A lone tryptophan, set in a helix, marked the site considered here on the target, FAS1 domain-containing protein YDR262W from Saccharomyces cerevisiae.

Target sequence: KNVVNLITFKDSNGKLHKRLAPEEIPPRLHNSQVNSYPLGYKGMRDFSRPAVNLDDILGTQQRKQQEFLAELSPLSLESKLSLVNEVQIFASYVRNDVETYNKVSDPNEDLIIIAPTNRAVSQLTLKPWQFPNNIDKLESDGATEKELDTAIQENISKFVRSHIVVYNDDKNSYKKVSPGCTLLQSIDFTESKKSDSETGGDILLKKEGEVYYVASSRDEKFHAVESIENGSNGVILMVDFTLVGP

Starting nanobody: AVQLQASGGGFVQPGGSLRLSCAASGRVFSRYAMGWFRQAPGKEREFVSAISSSGGSTYYADSVKGRFTISRDNSKNTVYLQMNSLRAEDTATYYCAKDLYGSGSYYFDYWGQGTQVTVSS

Predicted complex (target, then binder):
Amino acid sequence: KNVVNLITFKDSNGKLHKRLAPEEIPPRLHNSQVNSYPLGYKGMRDFSRPAVNLDDILGTQQRKQQEFLAELSPLSLESKLSLVNEVQIFASYVRNDVETYNKVSDPNEDLIIIAPTNRAVSQLTLKPWQFPNNIDKLESDGATEKELDTAIQENISKFVRSHIVVYNDDKNSYKKVSPGCTLLQSIDFTESKKSDSETGGDILLKKEGEVYYVASSRDEKFHAVESIENGSNGVILMVDFTLVGP
Amino acid sequence: AVQLQASGGGFVQPGGSLRLSCAASGRVFSRYAMGWFRQAPGKEREFVSAISSSGGSTYYADSVKGRFTISRDNSKNTVYLQMNSLRAEDTATYYCAKDLYGSGSYYFDYWGQGTQVTVSS
């Protein structure tokens, strides 16, 4: 195996430590770490139903699918990302983008995360920190360490934010294209919009039979969602491709 | 591309010391977390130590805490492993590895040849 992952754990003083991950995902979270709900702003979220309903987004009659996926989860998407072994590379990039990490951890957000698998990220010809800013060229052109850091962080942020959708019923964060097919706007797309009149999107979501599919709107090559994880503040759709690449 | 070359292994008596070096290419070396791993014949690869890209955080396997020290010199693109109080069970081929994605992910690749450390009386 060419890739070795370290997992993070926190000691009784709150200090973070790393150790070699087992080849298998740990069976579950410890109840003592995750069973208390935050005392907070706007009170407790209702965990009797999922935070994001994909079938509502698609405009289909899908009570059966929602009920199947509507398992109670007190865990945030940040916690869920740390548990899904197949997406740990993407999860590590999320943790290195402060603004995105804050959203993924925020119990008041509702997110759709299109999480590429470790395989999908590993197959990229350039790593997410290397594009679209050409880091090798910046280095050869004499960029300072600060300039390189900034360019690398921009690359990471753009990669991560191209895979995350802020779902909000009130803001019309999606547009139905046809029955069972919806156009979504990633955070990156939303931040790049020139005017409010631009109502397109960069991500397509559709359902055929009982299977959900995702594509970039640029090439419309649909890939099956391999698994779905519900969290307290949204949903993770695992896919075996990346929505952006070099 | 970043290439890694581990060196500094050798034969040493129990209780002795050895310093391993891992030289890397590329000006963006400081963007990578780095690690040391070891593998004895017939055994699985074992994590030894890791250091953050800035050098501000270090991590050690329980079996080497207090005896081994990882450090880095970004001006020389080099990571070091100072091994003190060596024991027979430290005998292995030692490999250095860099963070695969350059983000502090601690998702390491292996490449290049390892360096042999043999601890025997």

All structures and changes in binding were predicted by computer, and none was measured. Residues were numbered sequentially along each chain, not by an antibody scheme. Each mutant was compared with its parent, the best design so far. The first parent had no reliable bound position.

## Mutant 1

V28T+G102A, in the binder's CDR1 and CDR3, was computed to be neutral. Adding a hydroxyl to one loop and a methyl to the other left the binder without a defined interface.

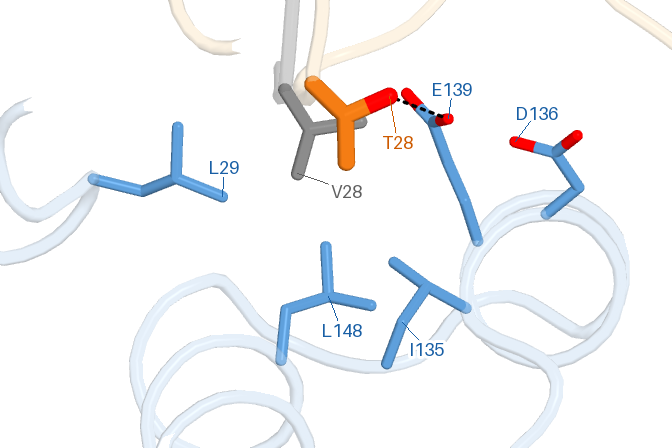
V28T (old side chain gray, new orange) near target Ile135, Glu139 and Leu148 (blue), with the old binder overlaid on the new pose. Each close-up shows one of several predicted models, with close polar atoms joined by dashes; the text goes by what most predictions agree on, which may be fewer bonds.

## Mutant 2

V28T+G102Y made no computed difference. An aromatic ring at binder position 102 settled the complex no better than a methyl had.

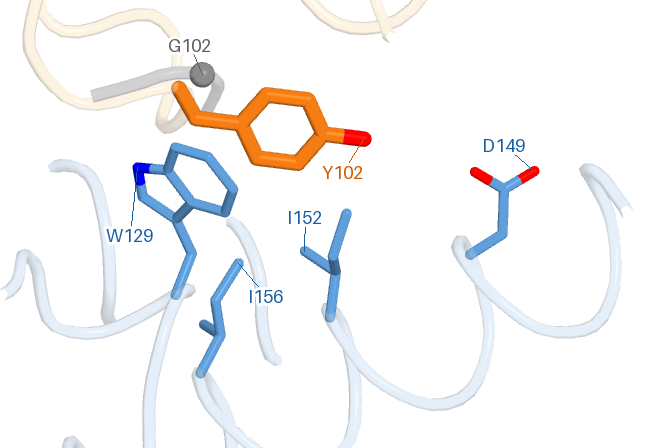
Overlay of G102Y near target Trp129, Ile152 and Ile156.

## Mutant 3

V28T+L100D was also computed to be neutral. With an acid replacing the CDR3 leucine, placement remained uncertain, and the starting design stayed the parent.

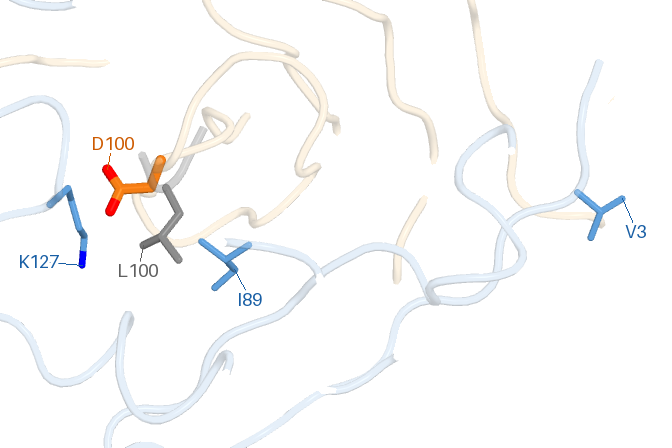
L100D with target Val3, Ile89 and Lys127.

## Mutant 4

V28T+Y32W, both in CDR1, was computed to be strongly favorable and became the parent. A defined complex emerged, with binder Thr28 against target Leu148 and binder Trp32 against target Trp129. Because V28T had not helped earlier mutants, the larger ring probably drove the gain, offering a broad nonpolar face to the target's tryptophan.

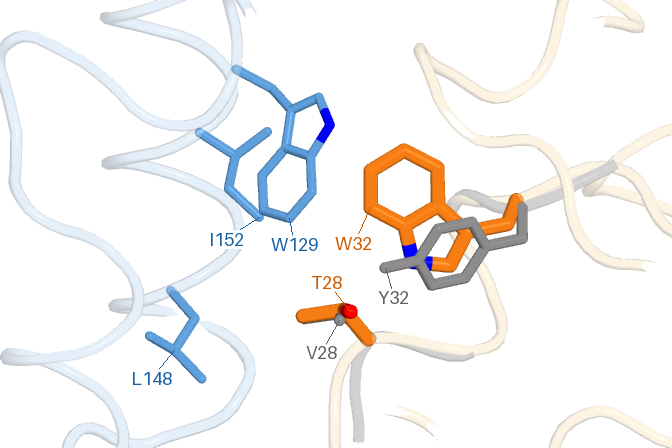
Overlay of V28T+Y32W near target Trp129, Leu148 and Ile152.

## Mutant 5

The computed effect of W32Y+L100E was unfavorable. The smaller Tyr32 only grazed target Trp129. Binder Glu100 kept leucine's contact with target Lys127 and its backbone hydrogen bond to Trp129, but lost Val3. A new salt bridge from binder Asp109 to Lys127 apparently did not offset further losses at target Leu148, Gln153 and Asn96.

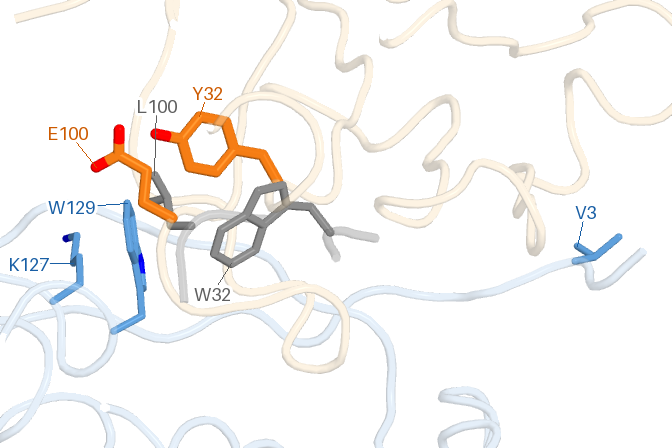
W32Y+L100E with target Val3, Lys127 and Trp129.

## Mutant 6

W32Y+S57D was computed to be strongly unfavorable, and the binder could no longer be placed reliably. Its CDR2 Ser57 had made no stable contact, so losing the packing between the tryptophans was the likelier cause.

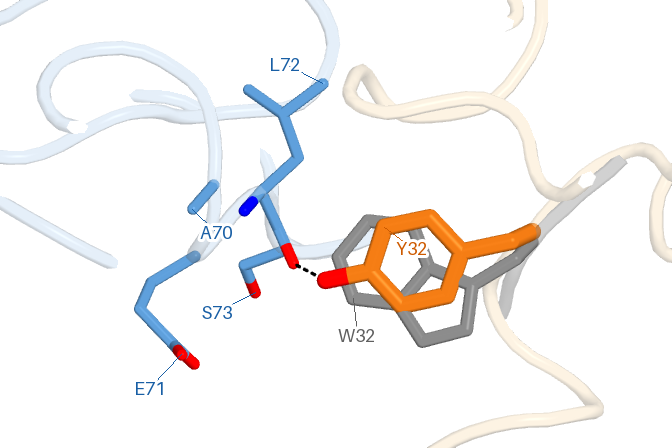
Overlay of W32Y near target Ala70, Glu71, Leu72 and Ser73.

## Mutant 7

For W32Y+S53R+G104D, the computed result was highly unfavorable, with no dependable complex. In the parent, binder Ser53 had lacked a lasting contact and Gly104 had only brushed target Ser92. Removing binder Trp32 was again a plausible cause, although the new charges were not tested separately.

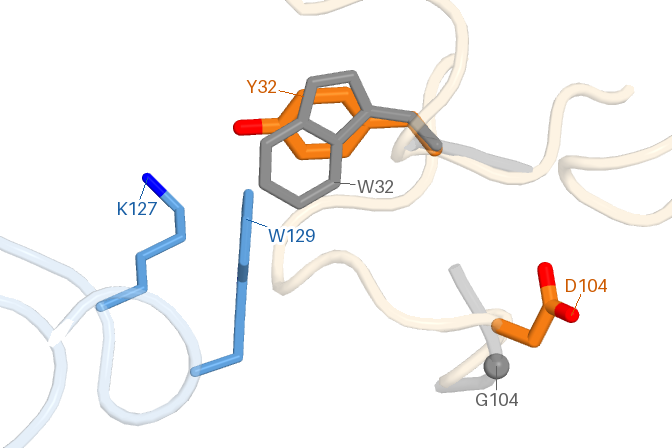
Overlay of W32Y+G104D near target Lys127 and Trp129.

## Mutant 8

T28I+W32F+G102A was computed to be slightly favorable and was carried forward. Binder Ile28 reached target Trp129 and Ile152 as well as Leu148. Phe32 kept a ring against Trp129, and Ala102 met that residue where glycine had made no steady contact. Nonpolar contact spread over several side chains may have compensated for the smaller ring. Binder Ser103 also exchanged a hydrogen bond to target Asn96 for one to Ser92.

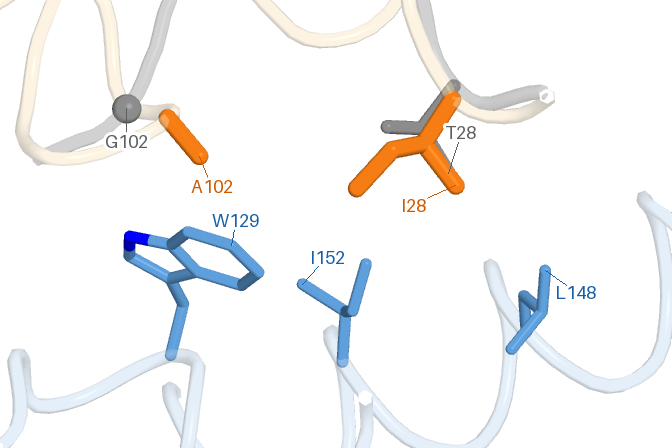
T28I+G102A with target Trp129, Leu148 and Ile152.

## Mutant 9

I28T+F32Y+A102N was computed to be very unfavorable, leaving no defined interface. Each change made a binder side chain touching target Trp129 more polar, which probably suited that hydrophobic patch poorly.

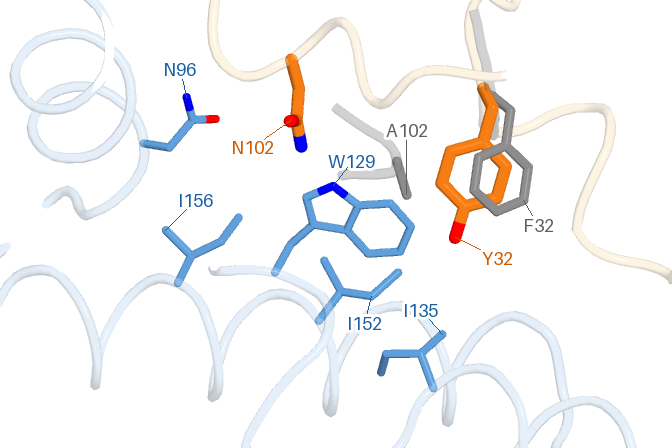
Overlay of F32Y+A102N near target Asn96, Trp129 and Ile152.

## Mutant 10

Y101L+Y107T+F108I, all in CDR3, had a strongly unfavorable computed effect. Binder Tyr101 had nestled among target Ile89, Tyr93, Val121, Lys127 and Pro128, and Tyr107 against Asn5, Gln88, Ile89 and Asn118. Binder Phe108 had covered target Leu6 while pairing its backbone with Val4. Smaller side chains presumably could not fill these surfaces, and placement became uncertain, but no single change could be blamed.

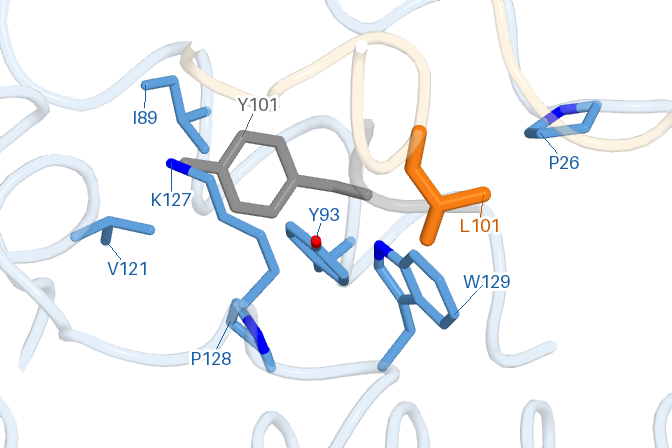
Y101L with target Ile89, Tyr93, Val121, Lys127 and Pro128.

## Mutant 11

F32Y+L100D+G104N was computed to be highly unfavorable, with no reliable complex. It added polarity beside target Trp129, removed the leucine lying against target Val3 and Lys127, and replaced a flexible glycine near target Ser92 and Arg95. These effects could not be separated.

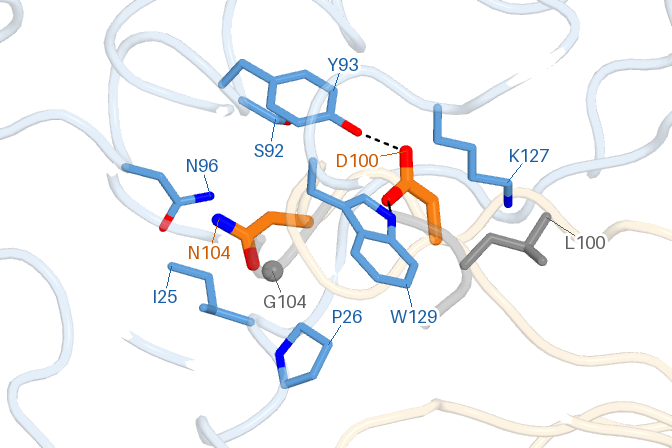
L100D+G104N with target Ser92, Asn96, Lys127 and Trp129.

## Mutant 12

F32Y+S53R+G104D, computed to be slightly favorable, became the parent. Binder Tyr32 only skimmed target Trp129, as Arg53 did Asn96 and Asp104 did Ser92 and Arg95. Binder Arg31 gained a hydrogen bond to the backbone of target Asp149, while Ile28 and Ser103 lost interactions, so the contacts did not clearly explain the gain.

This design differed from mutant 7 only in having Ile28 and Ala102, suggesting that one or both made a large ring at position 32 dispensable.

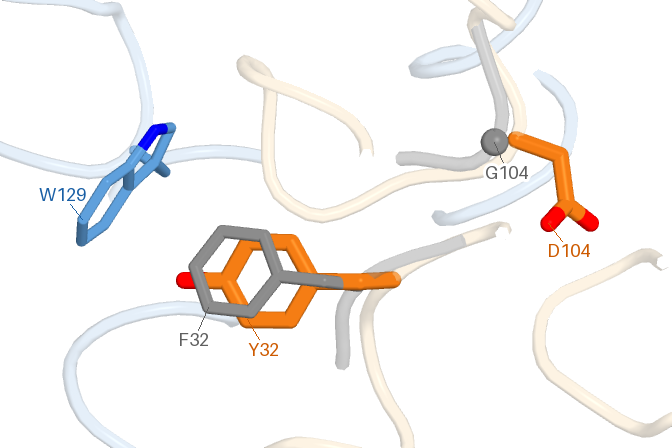
F32Y+G104D with target Trp129.

## Mutant 13

I28V+R53S+L100E was computed to be roughly neutral and was not kept. Binder Val28 preserved the backbone hydrogen bond to target Glu145 and the contact with Ile152, and added Asp149. Ser53 gave up only a glancing contact. Binder Glu100 lost packing against target Val3 and Lys127, perhaps balanced by a salt bridge from binder Asp109 to that lysine.

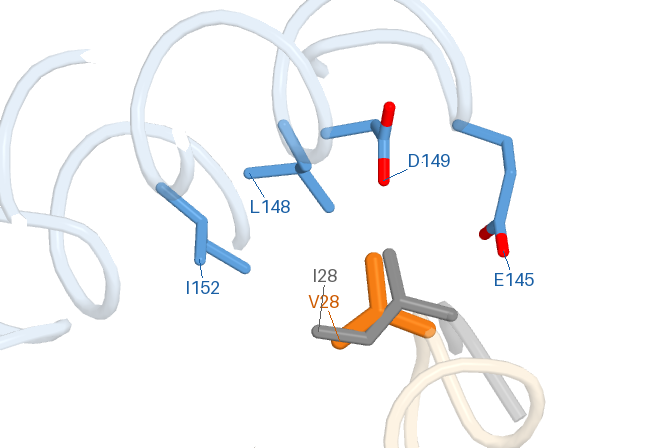
I28V with target Glu145, Leu148, Asp149 and Ile152.

## Mutant 14

Y59D+L100E+A102W was computed to be strongly unfavorable. Binder Asp59, in CDR2, still touched target Lys18, Glu100 formed a salt bridge with Lys127, and Trp102 reached beyond Trp129 to Ile152 and Ile156. However, binder Arg27, Ile28 and Arg31 lost contacts with target Leu148, Ile152 and Asn96, respectively, and the first two found new partners. The bulky Trp102 may have displaced CDR1, although it was never tested alone.

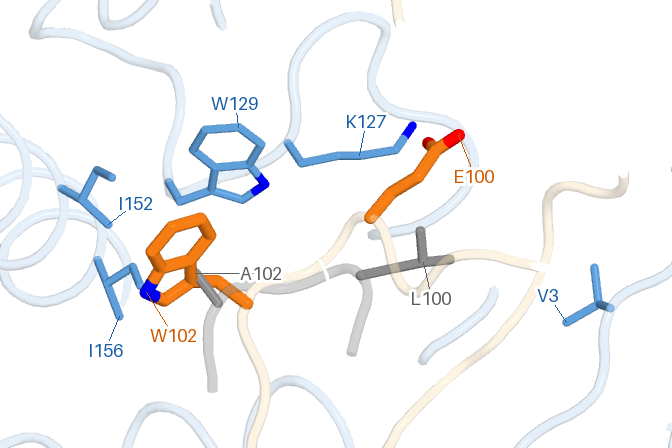
L100E+A102W with target Lys127, Trp129, Ile152 and Ile156.

## Mutant 15

S57E+D62P+L100D left predicted binding about the same, and the parent was retained. Binder positions 57 and 62, the latter in the framework, made no stable contact before or after. Asp100 traded leucine's packing for a salt bridge with target Lys127 and kept the backbone bond to Trp129. With contacts also gained and lost elsewhere, the exchange appeared even.

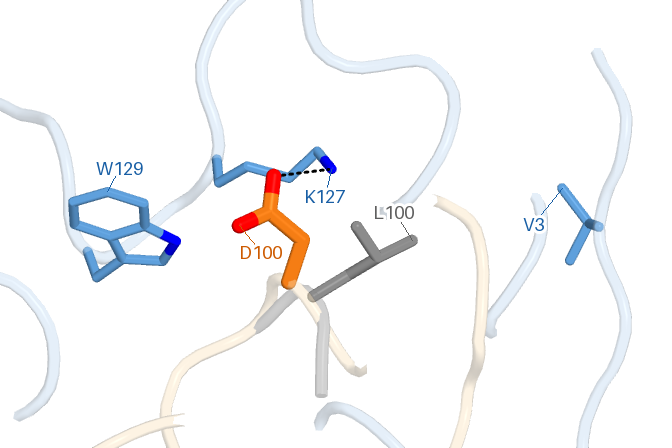
L100D with target Val3, Lys127 and Trp129.

## Final design and target preferences

Mutant 12 was the best design, with far better predicted binding than the start and a confidently modelled interface. Its net changes were V28I+S53R+G102A+G104D.

Final sequence: AVQLQASGGGFVQPGGSLRLSCAASGRIFSRYAMGWFRQAPGKEREFVSAISRSGGSTYYADSVKGRFTISRDNSKNTVYLQMNSLRAEDTATYYCAKDLYASDSYYFDYWGQGTQVTVSS

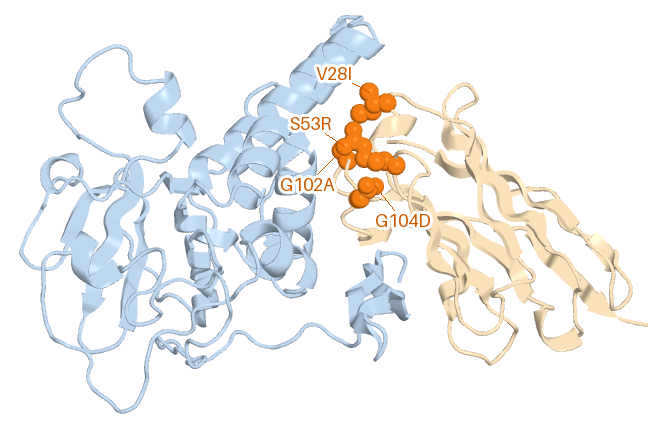
The final complex, with the target pale blue, the binder pale orange and side chains differing from the start as orange spheres.

The predictions favored an interface carried by the binder's CDR3. Tyr101 and Tyr107 lay against target helices, while Tyr106, Phe108 and Tyr110 paired backbones with target Leu6, Val4 and Asn2. Framework Phe37 and Phe47 covered target Leu20, and CDR1 Arg31 supplied a positive charge for target Asp149.

Around target Trp129 and Ile152, the predictions favored nonpolar binder side chains: either Trp32, or isoleucine or valine at 28 with a small Ala102. Binder position 100 accepted leucine or, in some combinations, an acid near target Lys127. The changes to avoid, each seen only in combination, were shrinking the CDR3 aromatics, making several neighbors of Trp129 polar at once, and placing a bulky residue at 102.